Nanobody variants against a Chloroflexota Smr domain-containing protein

The target is an Smr domain-containing protein from Chloroflexota: MPYQRPDQSNLYKLMSLSTEINLRHLSVRLGKEKLESYIDRAAAAGIVIIKIIHGRSGGDMRRATHELLERHPLVTDFEHPAAPSEGGPGVTIAKLVHIQN

The starting binder is a nanobody (VHH): EVQLVESGGGVVQPGGSLRLSCAASGFTLSNNVMYWYRQAAGIERELIASIFPNGKTKYVKSVKGRFTISRDNSENTMYLQMNSLRAEDTGLYYCAKIEGPVNDDSRGRWKIALYWGQGTLVTVSS

The predicted pose of the binder on its target:
Amino acid sequence: MPYQRPDQSNLYKLMSLSTEINLRHLSVRLGKEKLESYIDRAAAAGIVIIKIIHGRSGGDMRRATHELLERHPLVTDFEHPAAPSEGGPGVTIAKLVHIQN
Amino acid sequence: EVQLVESGGGVVQPGGSLRLSCAASGFTLSNNVMYWYRQAAGIERELIASIFPNGKTKYVKSVKGRFTISRDNSENTMYLQMNSLRAEDTGLYYCAKIEGPVNDDSRGRWKIALYWGQGTLVTVSS
Repeated sequence: MPYQRPDQSNLYKLMSLSTEINLRHLSVRLGKEKLESYIDRAAAAGIVIIKIIHGRSGGDMRRATHELLERHPLVTDFEHPAAPSEGGPGVTIAKLVHIQN
Repeated sequence: EVQLVESGGGVVQPGGSLRLSCAASGFTLSNNVMYWYRQAAGIERELIASIFPNGKTKYVKSVKGRFTISRDNSENTMYLQMNSLRAEDTGLYYCAKIEGPVNDDSRGRWKIALYWGQGTLVTVSS
């Protein structure tokens, strides 16, 4: 069977996971890889709202982020721009599926 | 045992319509986020539509306005109504559900794992 529950020691590491991810200064390819891996880990850790810092300049990372969020099975919806206090146009807020164990 | 069985695929002309079905067993369909994916030759499977337990739906841009995901909870079955079909919609269509996160390498990465049906072929050809 392909499904495996995280073991307890791995769960402890997931519980320390940050609720935000910074994609600035990465290539679009690396940013997408980092974000995709992060979303899976965040959902496994029970995080349901995440902050994605992609920056304002050029818009390439922002567009790649939004394309990924639209197609990602664990993303319920997302909001951009973030509130000014949360980083405004350089940040997207995403809501994740709660995975039932 | 979880099973997902797609049906309803076939050959259709451009502009035509098809309705796909995904019969689920081994779990309650309405308690799960359910997905439709498709795969054209030489391309990775792509998510095209989702339906969440609360009934919210989500579509990728290429199908939005043309495809409608729905479900019948009494029959434990999900549907994809496909209208205004185009040649680029040709492919193998799968339904899927979340199996759970899995540790997928020695680097400590986690990936979502999905249960998949067998797929149903849609060919849009003039």

The site centres on target residues Leu69 to Asp77, which run from a helix through a loop into a strand. The binder's Tyr35, Leu47, Phe52, Lys56, Lys58 and Ile98 meet this stretch, while CDR3 also reaches the target's helical surfaces around Asp40 to Ala44 and Asn10 to Leu14. Numbering is sequential along each chain and follows no antibody scheme. All structures and binding effects here come from computation, not measurement.

The first mutant, Y35L, replaces a CDR1 tyrosine that rests on target Pro73 and hydrogen-bonds to its backbone. Predicted binding is essentially unchanged, and the starting design remains the incumbent, the best so far. Leucine keeps the packing without the bond. Elsewhere, binder Glu46 gains a salt bridge to target Arg71 and binder Ile112 lets go of target Asp40, so gains and losses may cancel.

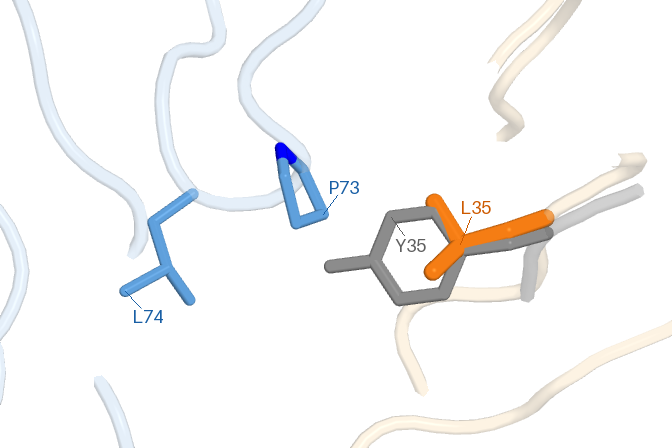
Y35L beside target Pro73 and Leu74, with the old side chain gray, the new one orange and target residues blue. These views use one predicted model apiece and draw its polar contacts as dashes; only those that persist from model to model count as bonds in the text.

I98L alters a CDR3 residue lying against target Leu74. The mutant is superior by the score and becomes the incumbent. Leu98 touches the same partner, but binder Val60 and the backbone of Lys61 now engage target Glu70, and binder Lys56 packs against target Asp77. The bond from binder Ile112 to target Asp40 is lost. The different branching may let the whole nanobody settle more favorably.

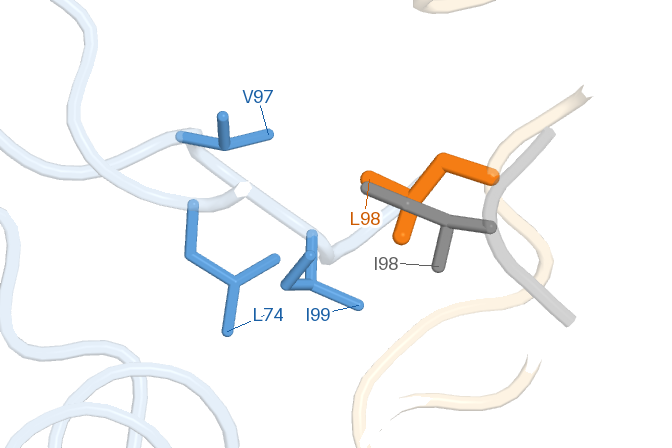
I98L with target Leu74, Val97 and Ile99.

P101L/I112V changes a CDR3 proline touching target Ala43, Ala44, Leu74 and Ile99, and an isoleucine touching target Asp40, His72, Pro73 and Leu74. Predicted binding improves, and both mutations are carried forward. Leu101 trades target Ile99 for Asp40, while the smaller Val112 keeps only Pro73 and Leu74. Binder Val60 also reaches target Arg71. The pair may share the space around Leu74 better, though neither mutation can be credited alone.

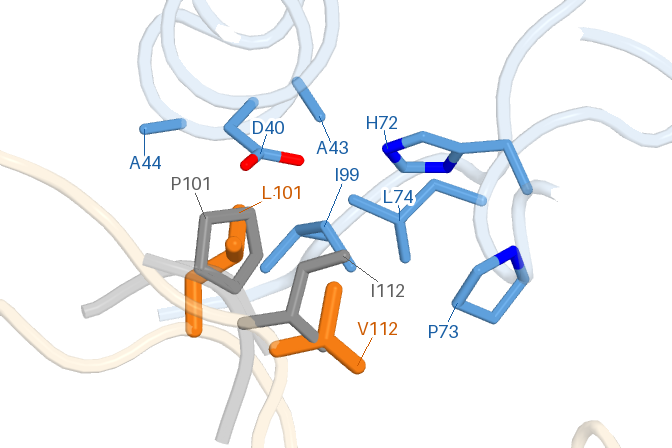
P101L/I112V among target Asp40, Ala43, Ala44, Pro73 and Leu74.

In F52H/V112T, the CDR2 phenylalanine being replaced covers target Thr76 and Val97, and the valine covers target Pro73 and Leu74. This mutant is inferior to the incumbent by the score. His52 retains only Thr76, Thr112 retains only Pro73, and binder Leu47 slips off Pro73. Both mutations bring polar atoms to hydrophobic partners, and either could account for the loss.

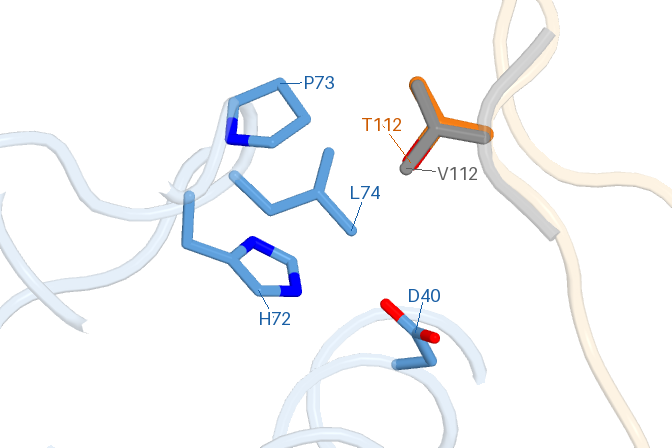
V112T with target Asp40, His72, Pro73 and Leu74.

N103Y changes a CDR3 asparagine that has no lasting contact with the target. Predicted binding is improved, making this the new incumbent. Tyr103 lies against target Asn10, while binder Lys56 loses its packing against target Asp77. The larger ring plausibly covers surface at the rim of the site that asparagine leaves exposed.

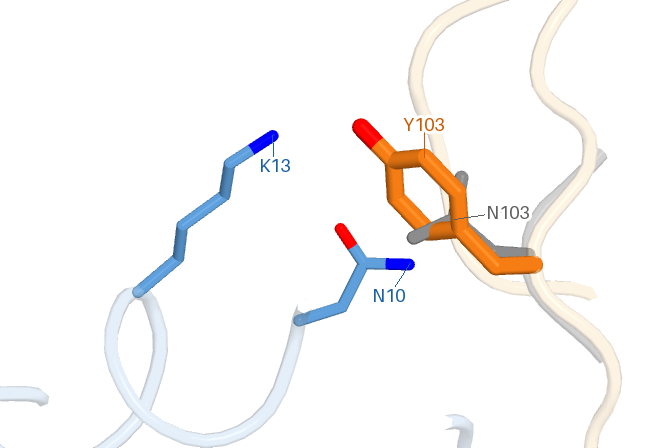
N103Y near target Asn10 and Lys13, with the old binder superposed on the new pose.

V102Y acts on the neighboring valine, which has no stable target partner in the incumbent. The two designs are level by the score, so valine stays. Tyr102 finds no partner either, suggesting that the added ring lies outside the interface.

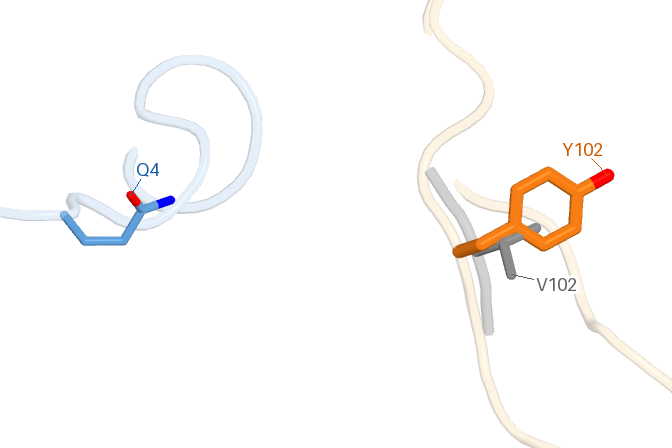
V102Y and target Gln4.

K58S/Y103R replaces the tyrosine on target Asn10 and a CDR2 lysine that hydrogen-bonds to the backbone of target Leu69, Glu70, His72 and Val75. Predicted binding is sharply reduced. Ser58 only grazes target Thr76, Arg103 holds no contact, and binder Leu101 leaves target Asp40. Lysine's ammonium group suits the carbonyl oxygens exposed where a helix ends, and serine is too short to reach them. That is the likeliest cause, although the mutations are not tested separately.

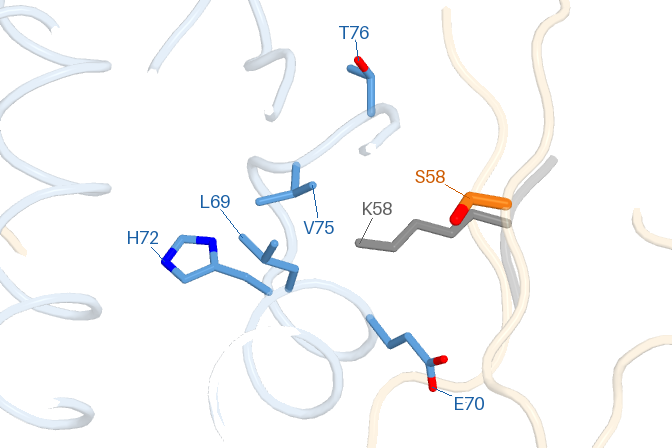
K58S with target Leu69, Glu70, His72, Val75 and Thr76.

E99D shortens a CDR3 glutamate that brushes target Tyr3 and Gln4. Predicted binding holds steady and the incumbent stands. Asp99 skims the same residues and Pro2, probably too lightly to matter. A salt bridge between binder Glu46 and target Arg71 appears without evident benefit.

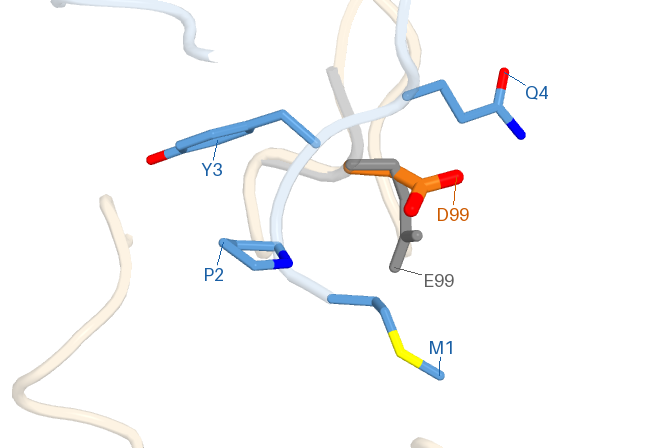
E99D beside target Met1, Pro2, Tyr3 and Gln4.

Y103W/Y115F exchanges two CDR3 tyrosines, the first touching target Asn10 and the second without a regular partner. The mutant ties with the incumbent by the score and is not kept. Neither new ring makes a persistent contact. Since the Asn10 contact goes at no apparent cost, it cannot by itself explain the earlier gain from Tyr103.

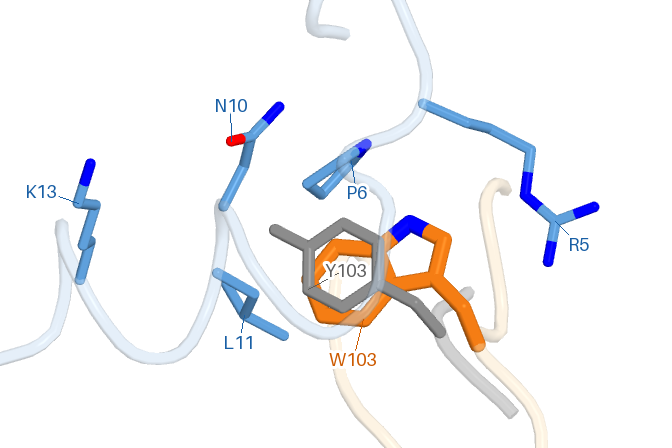
Y103W with target Arg5, Pro6, Asn10, Leu11 and Lys13.

V112N changes only the valine seated on target Pro73 and Leu74. The mutant is far inferior by the score. Asn112 keeps Leu74 but loses Pro73, and binder Leu101 also parts from Leu74. An amide is costly to bury without hydrogen-bond partners, so this position probably needs a nonpolar side chain, a reading consistent with the threonine-containing mutant.

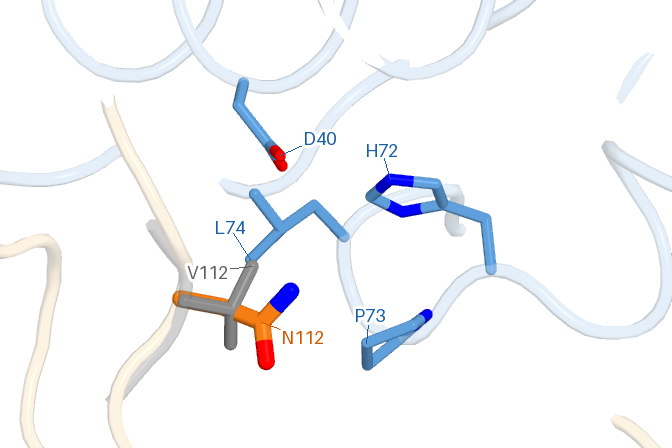
V112N with target Asp40, His72, Pro73 and Leu74.

Y35L is now applied to the current incumbent, where the tyrosine still packs against target Pro73 and bonds to its backbone. Predicted binding is again about the same, and tyrosine stays. Leu35 preserves the packing alone, which suggests in a second background that the hydrogen bond is dispensable.

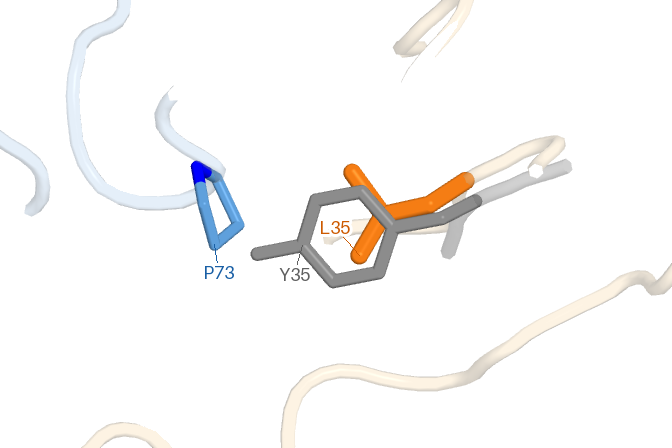
Y35L beside target Pro73.

A113P replaces a CDR3 alanine that makes no sustained contact with the target. Predicted binding is reduced. Proline makes none either, but binder Val60 loses target Arg71 and binder Leu101 loses target Asp40. The effect is presumably indirect: proline restricts the backbone and removes an amide hydrogen right beside binder Val112.

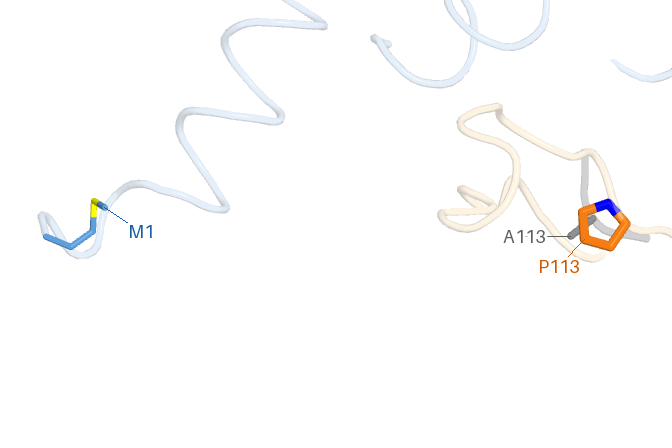
A113P and target Met1.

Y35W/K56L alters the tyrosine on target Pro73 and a CDR2 lysine that forms a salt bridge with target Asp77 while lying near the like charge of target Lys95. By the score, the result is greatly inferior. The binder cannot be placed reliably, so no new contacts can be read. Tryptophan may crowd the loop, and leucine cannot form the salt bridge, but their shares of the loss are unknown.

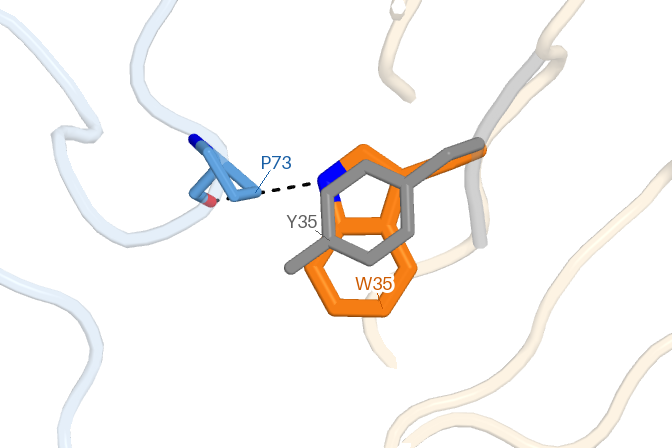
Y35W beside target Pro73.

L101K/V102L replaces the leucine lying on target Asp40, Ala43, Ala44 and Leu74, along with its unengaged neighbor. Predicted binding falls steeply, and the modelled complex is too uncertain to interpret. A charge on this largely nonpolar patch is the more plausible cause, since position 102 accepts tyrosine, but the pair does not isolate it.

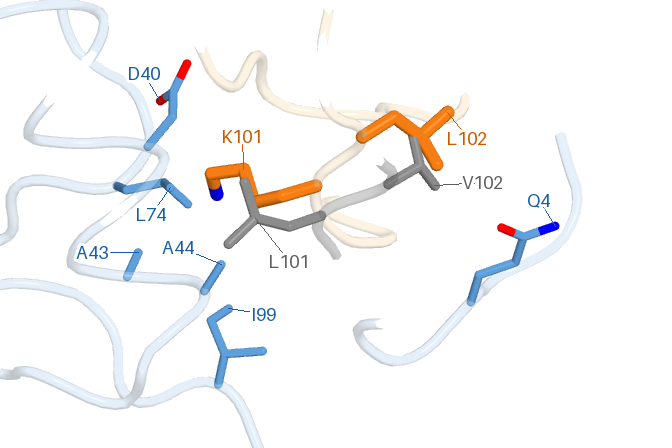
L101K/V102L superposed on the earlier design's pose, with target Gln4, Asp40, Ala43, Ala44, Leu74 and Ile99.

Y115R puts a charge in place of a CDR3 tyrosine with no settled target contact. There is no appreciable change in predicted binding, and the incumbent is retained. Arg115 also stays unengaged, as phenylalanine does, so the position appears tolerant because it is outside the interface.

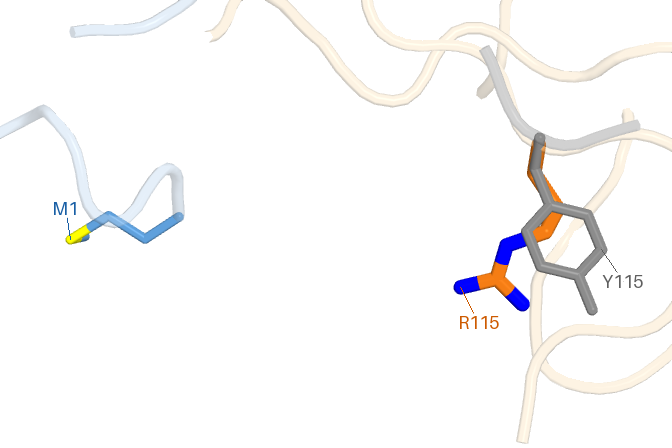
Y115R and target Met1.

F52Y/W110F changes the phenylalanine on target Thr76 and Val97, and a CDR3 tryptophan spanning target Pro6, Asn10, Leu14, Asp40, Arg41 and Ala44. The pair is inferior by the score. Tyr52 keeps its packing and adds a hydrogen bond to the backbone of target Val75, while Phe110 no longer reaches Asn10. The smaller ring may fill the site less well, though a cost of burying the new hydroxyl cannot be excluded.

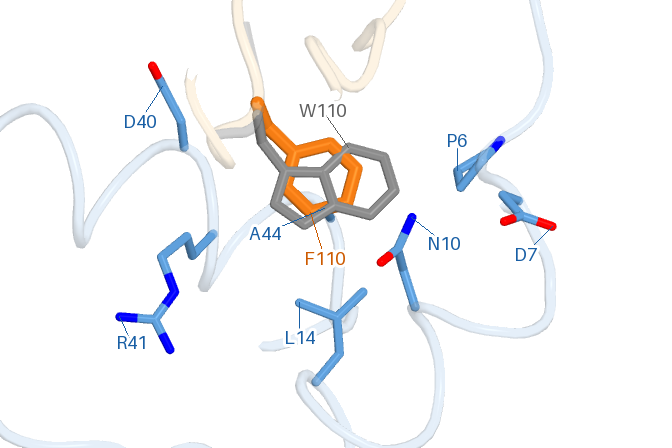
W110F among target Pro6, Asn10, Leu14, Asp40, Arg41 and Ala44.

Y35V/K111D replaces the tyrosine on target Pro73 and a CDR3 lysine at the edge of target Asp40. Predicted binding is reduced relative to the incumbent. Val35 falls short of Pro73, which leucine can still reach, and Asp111 brings a negative charge close to Asp40. Lost packing, repulsion or both could be responsible.

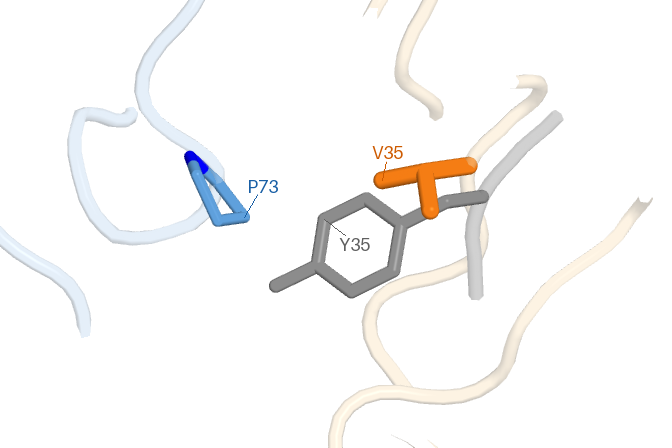
Y35V beside target Pro73.

L101M swaps the leucine on target Asp40, Ala43, Ala44 and Leu74 for methionine. The mutant is on a par with the incumbent by the score, so leucine stays. Met101 gives up target Ala43 and picks up Ile99, suggesting that a flexible nonpolar chain of similar size serves about equally well.

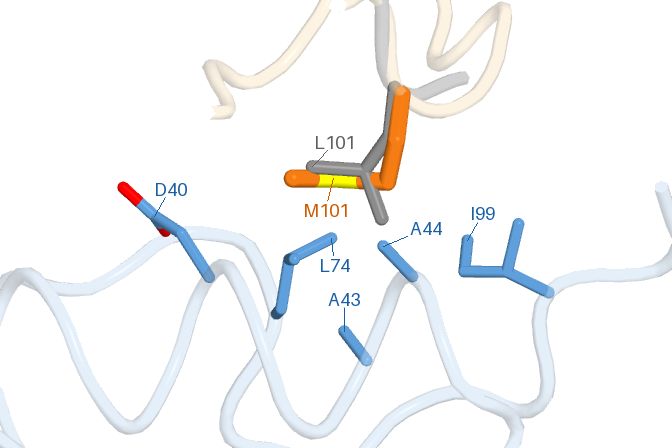
L101M with target Asp40, Ala43, Ala44, Leu74 and Ile99.

The best design overall carries I98L/P101L/N103Y/I112V. It is far superior to the start by the score, and its interface is predicted with confidence. Its sequence is: EVQLVESGGGVVQPGGSLRLSCAASGFTLSNNVMYWYRQAAGIERELIASIFPNGKTKYVKSVKGRFTISRDNSENTMYLQMNSLRAEDTGLYYCAKLEGLVYDDSRGRWKVALYWGQGTLVTVSS

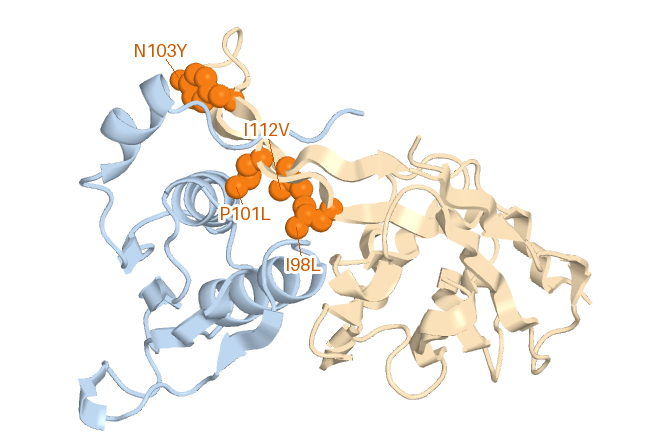
The final complex, with the target pale blue, the binder pale orange and side chains that differ from the start as orange spheres.

The predictions favor a binder that surrounds target Pro73 and Leu74, and the nearby Ala43 and Ala44, with aliphatic side chains: leucine at binder position 98, leucine or methionine at 101 and valine at 112. Position 35 appears to need enough reach to touch Pro73, which tyrosine and leucine both supply. At the rim, position 103 does better with tyrosine than asparagine, and tryptophan appears acceptable.

Around this core, the predictions favor keeping binder Lys58 against the target backbone from Leu69 to Val75, Lys56 opposite target Asp77, Phe52 over target Thr76 and Val97, and Trp110 across target Leu14 and Arg41. The support for each of these comes from paired mutations and is therefore less certain. Binder positions 99, 102 and 115 tolerate the replacements seen in the neutral mutants but gain nothing from them.

Single mutations argue against asparagine at 112 and proline at 113. More tentatively, predicted binding also suffers with a charge at 101, a short side chain at 58, valine or tryptophan at 35, or an acid at 111 facing target Asp40.